User: The target is a bacterial BolA family transcriptional regulator: MTEHKTQLSRASRIETQLRELFSPVHFVLTDQSSQHAGHAGARPGGETHYHLSMHAAAFQGLSRVARQRLVYDALREEFDTGLHALTLDLKEAAGA

The starting nanobody, numbered sequentially along its chain, is: QVQLQESGGGLVQAGGSLRLSCAASEHISRIRTVGWFRQAPGKEREFVAAIFVRIGTTYYADSVKGRFTISRDNAKRTQYLQMSSLKPEDTAVYYCAAQKRYQPPMTVSQVAYWGQGTQVTVSS

Predicted structure:
């Protein structure tokens, strides 16, 4: 395979982008790709299935659907390049 | 090169109204929040209002809440600030702003694109 200087995995790109966009007070991204190896949508090398738990102030006052839309819109390029499934647990920041 | 251009500023009597407009010269990739700041003489630039581009949620500084309304026409890439019940303390240069974050209120350091500013003067 031709080697290049990019070092970022999909998980790293997602975390970097979402932390910049939302400044979350809680962020956990779990790669679930190994649980889907050999199934439709799986790829060699994984990086296809994730679960995200994220708490951010921007979610205050937003419906669950609106919160999801912000995240899905932010990650459109990842879906275009192989992210197959992303499940979400999105909450506002607790207390202030 | 992306440019933001304000219009609609001017001189108005206290209690009056003005509508500011701000248009982008071209589509700006990944803009998430647009809004307005203002700067009065001798003061720091301060947040006025913002709107999330994708879902239309609005945010206001306390000093303008109930008097100013922000809106956006995404097809025209234009945001508007309707200012009503204007007071002399609203006198400032008003700057259009766009950022790539969902962080209310907007902060000066997070703004990616600024307009050149338009003067609003409210006479007593």
């Amino acid at each position: 395979m031709t080697e290049h200087k990019t070092q970022l995995s999909r998980a790293s790109r997602i975390e970097t982008q979402l932390r910049e966009l939302f400044s979350p007070v809680h962020f956990v991204l779990t790669d679930q790709s190994s649980q889907h190896a050999g199934h439709a949508g799986a790829r060699p090398g994984g990086e296809t299935h994730y679960h995200l738990s994220m708490h951010a102030a921007a979610f205050q006052g937003l419906s669950r659907v609106a919160r999801q839309r912000l995240v899905y819109d932010a990650l459109r390029e990842e879906f275009d390049t192989g992210l197959h499934a992303l499940t979400l647990d999105l909450k506002e920041a607790a207390g202030a | 090169q992306v440019q933001l251009q304000e219009s609609g500023g001017g001189l108005v009597q206290a209690g009056g109204s003005l509508r500011l407009s701000c248009a982008a010269s071209e589509h700006i990739s990944r803009i998430r929040t647009v809004g307005w700041f203002r700067q009065a003489p001798g003061k720091e630039r301060e947040f006025v209002a913002a709107i999330f581009v994708r879902i239309g949620t609005t945010y206001y500084a306390d000093s303008v809440k109930g008097r100013f309304t922000i809106s956006r026409d995404n097809a025209k890439r234009t945001q508007y600030l309707q200012m009503s019940s204007l007071k002399p303390e609203d006198t400032a240069v008003y700057y259009c702003a766009a950022q790539k974050r969902y962080q209310p209120p907007m902060t000066v350091s997070q703004v990616a694109y600024w307009g050149q500013g338009t003067q609003v003067t409210v006479s007593s």

Reply: All structures and binding effects discussed here are computed, with none measured.

User: What does Y102T, in CDR3, do in the first trial?

Reply: Predicted affinity decreases sharply. The binder's Tyr102 forms a backbone-to-backbone hydrogen bond with target Leu21 and packs against target Phe22 and Leu70. With threonine, no reliable binding pose emerges, perhaps because the short side chain cannot cover that hydrophobic patch.

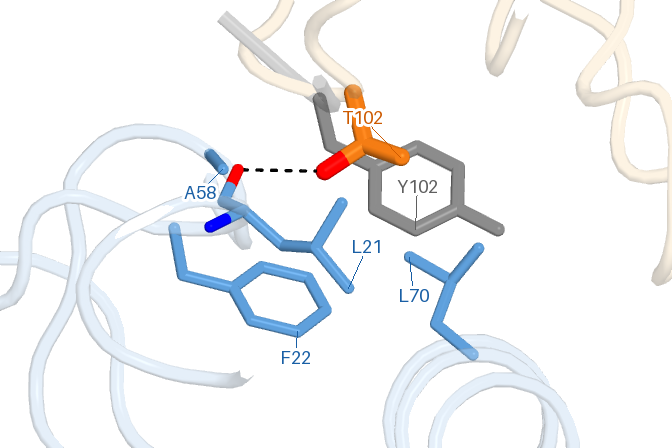
Y102T beside target Leu21, Phe22 and Leu70, with the old side chain gray, the new one orange and target residues blue. Each close-up shows one of several predicted models, with close polar atoms joined by dashes; a bond that most other predictions lack is treated as absent in the text.

User: What about F52Y in CDR2 with K100S in CDR3?

Reply: The pair ranks higher and becomes the current lead. Binder Tyr52 keeps the phenylalanine's packing on target Leu70 and adds a hydrogen bond to the target's Ala58 backbone. Binder Tyr59 also gains one, to the target's Gln60 backbone. Binder position 100 only grazes target Leu21 either way. Neither change can be credited alone.

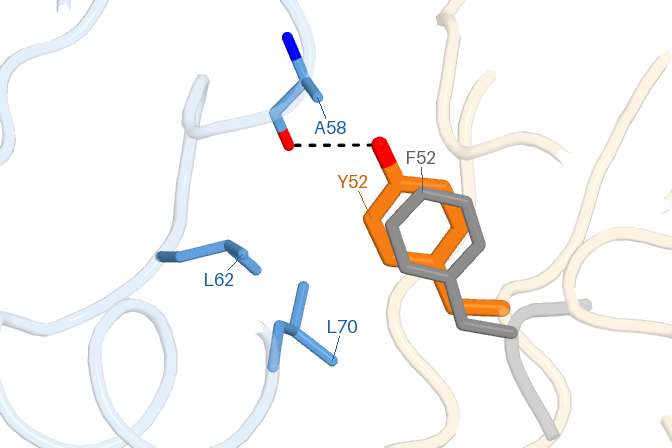
F52Y with target Ala58, Leu62 and Leu70.

User: How do R101N and Y102D fare in CDR3?

Reply: They are predicted to be very damaging. In the current lead, binder Arg101 rests against target Glu20 and hydrogen-bonds to its backbone, while binder Tyr102 covers Phe22 and Leu70. The variant has no dependable pose. Aspartate plausibly suits that nonpolar patch poorly, though the two effects are not separated.

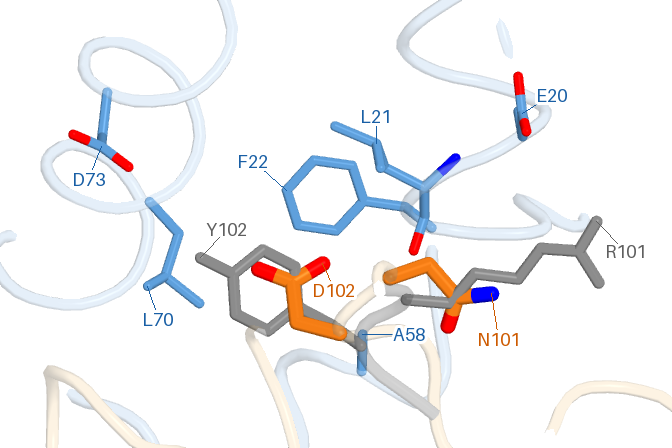
R101N and Y102D laid onto the earlier design's pose, near target Glu20, Leu21, Phe22 and Leu70.

User: And R54L, in CDR2?

Reply: Predicted affinity increases greatly, making this the current lead. Binder Arg54 packs against target Asp73 but sits close to the like charge of target Arg69. Leucine keeps the Asp73 contact and adds Leu70. The gain probably reflects both relief from repulsion and better hydrophobic packing on this target helix.

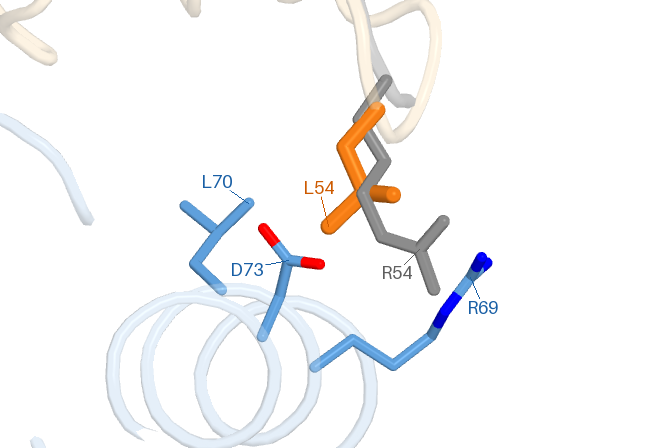
R54L with target Arg69, Leu70 and Asp73.

User: What happens with Q103D in CDR3?

Reply: It ranks about level, so the current lead stays. Binder Gln103 has no lasting target contact, and aspartate only brushes target Phe22 and Ser23. Binder Arg101 picks up a hydrogen bond to Ser23, with no evident benefit.

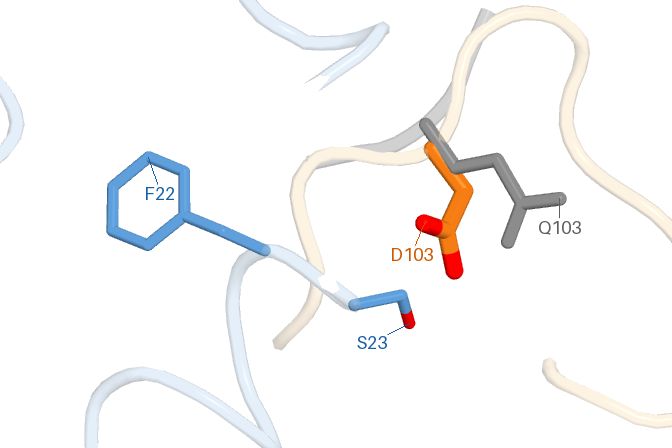
Q103D with target Phe22 and Ser23.

User: Suppose Y52L is combined with S100R?

Reply: That variant is far inferior by the score. Binder Leu52 hardly reaches target Leu70, and both the Tyr52 hydrogen bond to target Ala58 and the Tyr59 bond to target Gln60 disappear. Binder Arg100, like serine, merely skims target Leu21. New contacts elsewhere do not compensate. Losing the ring is a likely cause, but this trial does not isolate it.

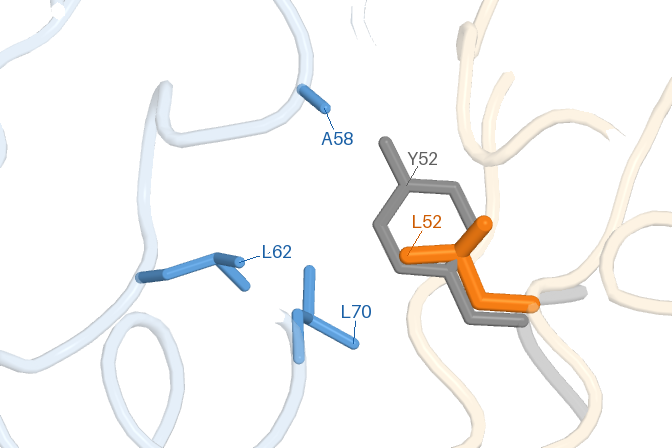
Y52L with target Ala58, Leu62 and Leu70.

User: How about L54Y, I55F and R101S together?

Reply: They rank much lower. Binder Tyr54 makes only glancing contact with target Arg69 and Leu70, where leucine packs on Leu70 and Asp73. Binder Phe55 trades target Leu62 for Ala66 and Arg69 while keeping Leu70, and binder Tyr52 loses its Leu70 packing. Binder Ser101 gives up target Glu20 for Leu21. Two added rings may crowd CDR2, although any of the three changes could contribute.

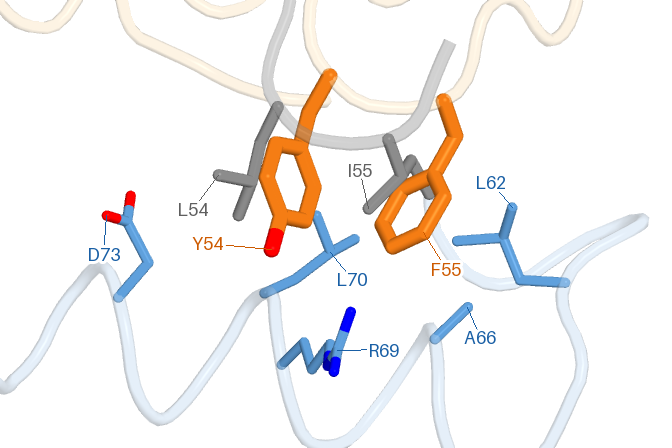
L54Y and I55F with target Leu62, Ala66, Arg69, Leu70 and Asp73.

User: What does Y52V do by itself?

Reply: Predicted affinity decreases steeply. Binder Val52 scarcely touches target Leu70, and the binder's hydrogen bonds to the Ala58 and Gln60 backbones are gone. A new salt bridge from binder Arg32 to target Asp73 does not make up for it. Valine seems too short to fill the space the ring occupies.

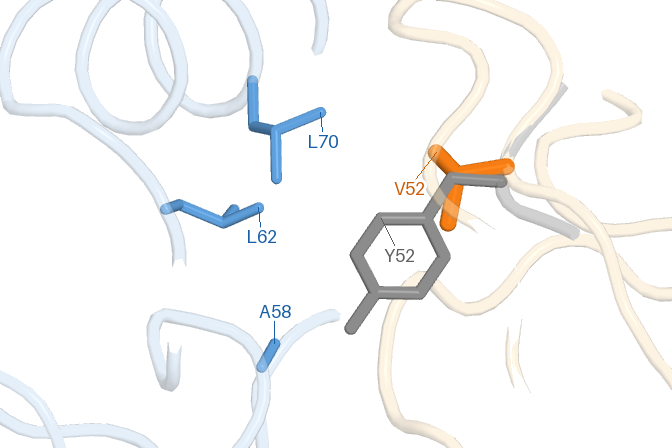
Y52V with target Ala58, Leu62 and Leu70.

User: What comes of L54I, R101Y and Y102W?

Reply: The combination is predicted to be severely damaging. It alters binder residues that contact target Glu20, Leu21, Phe22, Leu70 and Asp73, and no trustworthy pose remains. Isoleucine branches differently from leucine and tryptophan is bulkier than tyrosine, so poor fit is possible, but there are no new contacts to pinpoint the cause.

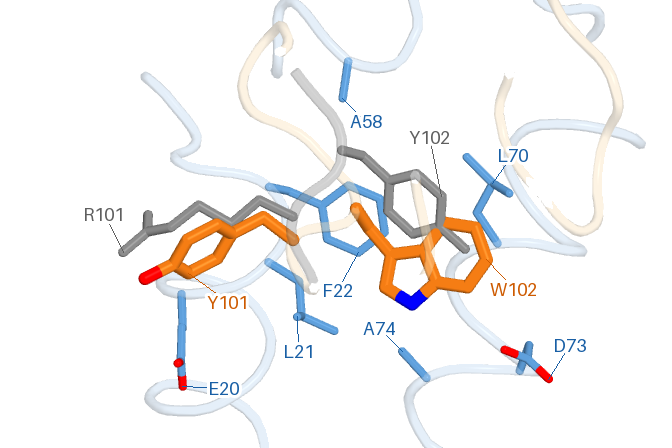
R101Y and Y102W laid onto the earlier design's pose, near target Glu20, Leu21, Phe22 and Leu70.

User: And Y52F alone?

Reply: It is predicted to be tolerated, ranking about even with the current lead, which is kept. Binder Phe52 packs on target Ala58 and Leu70, although the hydrogen bonds from binder positions 52 and 59 are lost. Set beside leucine and valine, this suggests that the aromatic ring matters more than the hydroxyl.

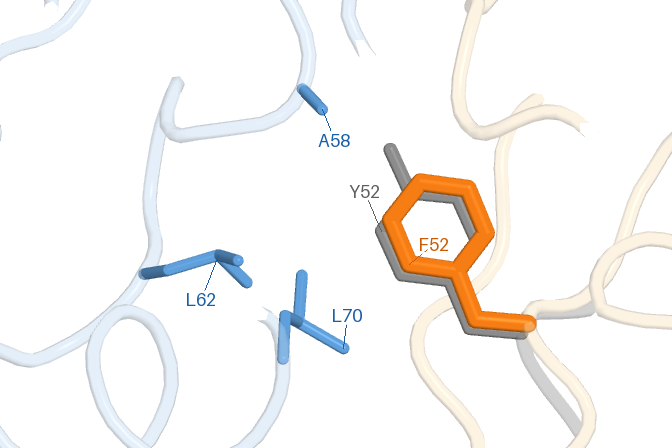
Y52F with target Ala58, Leu62 and Leu70.

User: What about I55V in CDR2, with T107R and V108E in CDR3?

Reply: This set is superior by the score, and all three carry forward into the current lead. Binder Val55 packs on target Ala66, Arg69 and Leu70, where isoleucine meets Leu62 and Leu70. Binder Tyr52 now contacts target Leu62, Leu54 adds target Arg69, and Tyr59 rests on target Gln60. Binder positions 107 and 108 make no sustained target contact before or after. A snugger CDR2 could explain the gain, but valine's share is not isolated.

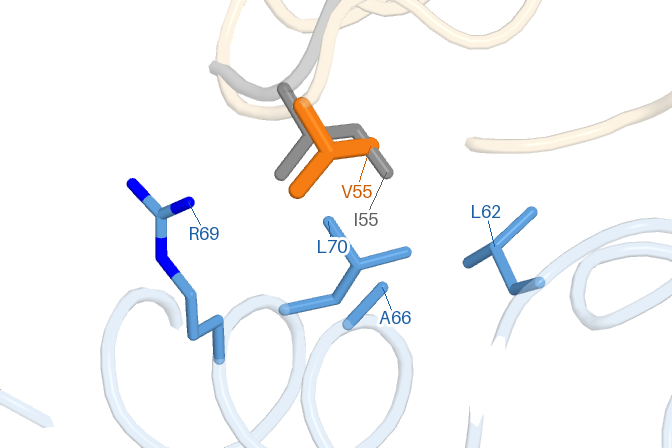
I55V with target Leu62, Ala66, Arg69 and Leu70.

User: How does R101Y do on its own?

Reply: Predicted affinity is essentially unchanged, and the current lead stands. Binder Tyr101 still lies against target Glu20 but lacks arginine's hydrogen bond to its backbone. Binder Gln103 makes that bond instead and packs on target Phe22, which may offset the loss. Arginine's charge appears dispensable here.

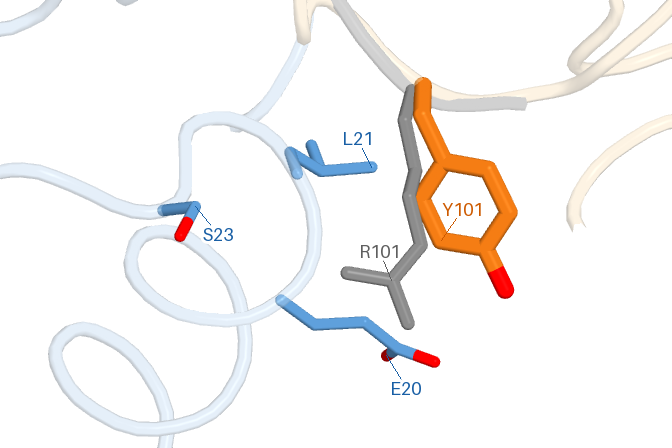
R101Y with target Glu20, Leu21 and Ser23.

User: And P104A, in CDR3?

Reply: It ranks much the same, so proline stays. Binder Pro104 packs on target Ala57 and Ala58, whereas alanine holds no consistent contact. That packing apparently contributes little.

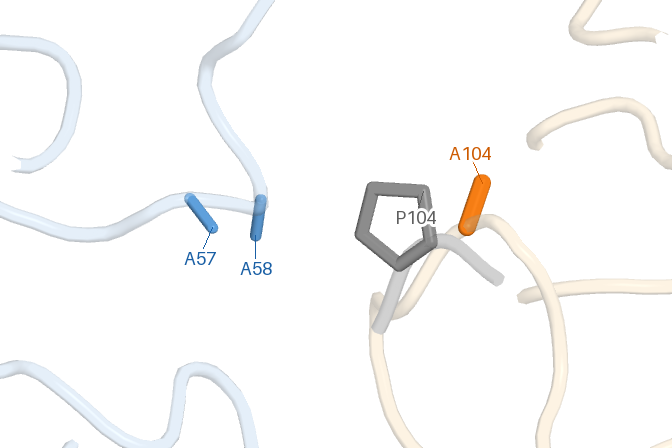
P104A with target Ala57 and Ala58.

User: What follows from R32N in CDR1 with Y102D?

Reply: Predicted affinity decreases drastically. In the current lead, binder Arg32 packs on target Leu21, next to the patch under Tyr102. The variant yields no reliable pose, like the earlier one containing Asp102. That casts suspicion on the aspartate, while the effect of R32N alone remains unknown.

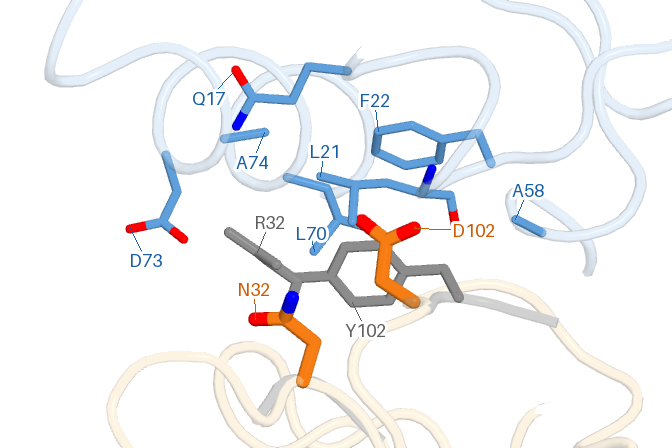
R32N and Y102D laid onto the earlier design's pose, near target Leu21, Phe22 and Leu70.

User: How do Y59F in CDR2 and Y102A compare?

Reply: They rank far below the current lead. Binder Phe59 loses tyrosine's hydrogen bond to the target's Gln60 backbone and only brushes Gln60 and Leu62. Binder Ala102 keeps the backbone bond to target Leu21 and the Phe22 contact but no longer reaches Leu70. Binder Pro104 also leaves target Ala57. Since Y52F loses the Gln60 bond at no clear cost, the missing ring at 102 is the likelier cause.

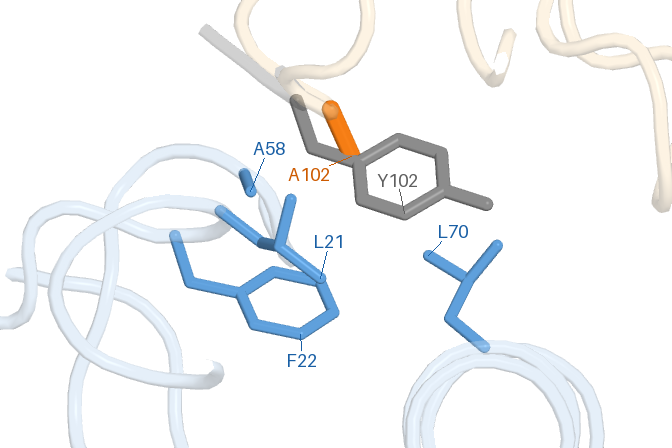
Y102A with target Leu21, Phe22, Ala58 and Leu70.

User: What about R32V, L54G and Y102L?

Reply: The result is markedly inferior by the score. Binder Val32 still packs on target Leu21, and binder Leu102 preserves tyrosine's contacts while adding packing on Leu21. Binder Gly54, however, loses leucine's hold on target Arg69, Leu70 and Asp73, and binder Val55 loses target Ala66. The gap at 54 is a plausible cause, so leucine at 102 cannot be judged separately.

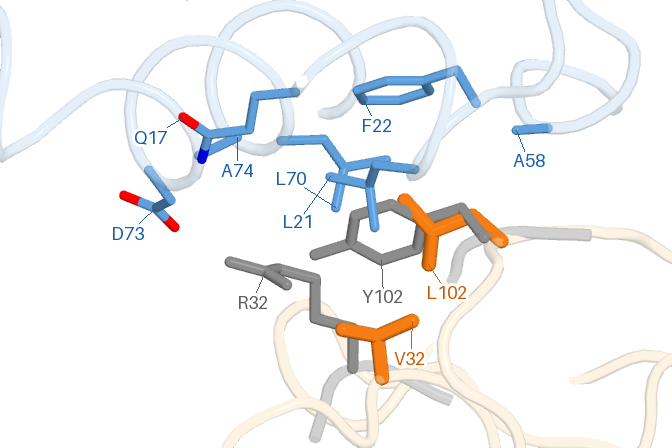
R32V and Y102L with target Leu21, Phe22 and Leu70.

User: Which design is best overall?

Reply: The one carrying F52Y, R54L, I55V, K100S, T107R and V108E ranks far above the start and has a confidently predicted interface.

Its sequence is: QVQLQESGGGLVQAGGSLRLSCAASEHISRIRTVGWFRQAPGKEREFVAAIYVLVGTTYYADSVKGRFTISRDNAKRTQYLQMSSLKPEDTAVYYCAAQSRYQPPMRESQVAYWGQGTQVTVSS

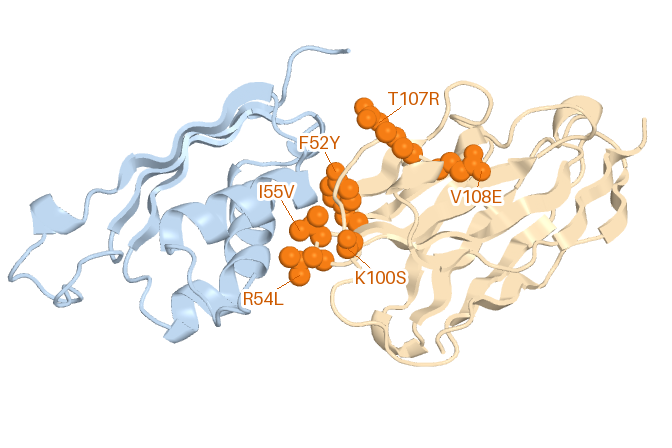
The whole final complex, with the target pale blue, the binder pale orange and side chains that differ from the start as orange spheres.

User: What does this target want from a binder?

Reply: The predictions favor hydrophobic cover around target Leu70, which binder positions 52, 54, 55 and 102 all contact. Position 52 does best with an aromatic ring, either tyrosine or phenylalanine. Leucine at 54 gives the clearest single gain, lying along target Arg69, Leu70 and Asp73, and the small valine at 55 fits beside it. Tyrosine is favored at 102, bridging target Phe22 and Leu70 while its backbone bonds to Leu21. Every variant replacing it ranks far lower, though only threonine is tried alone.

Binder positions 101, 103 and 104 look more permissive, each tolerating a substitution. The predictions argue against aliphatic side chains at 52, arginine at 54 near target Arg69, and small or acidic residues at 102. Less certainly, because these come with other changes, they also disfavor glycine at 54 and bulky rings at both 54 and 55.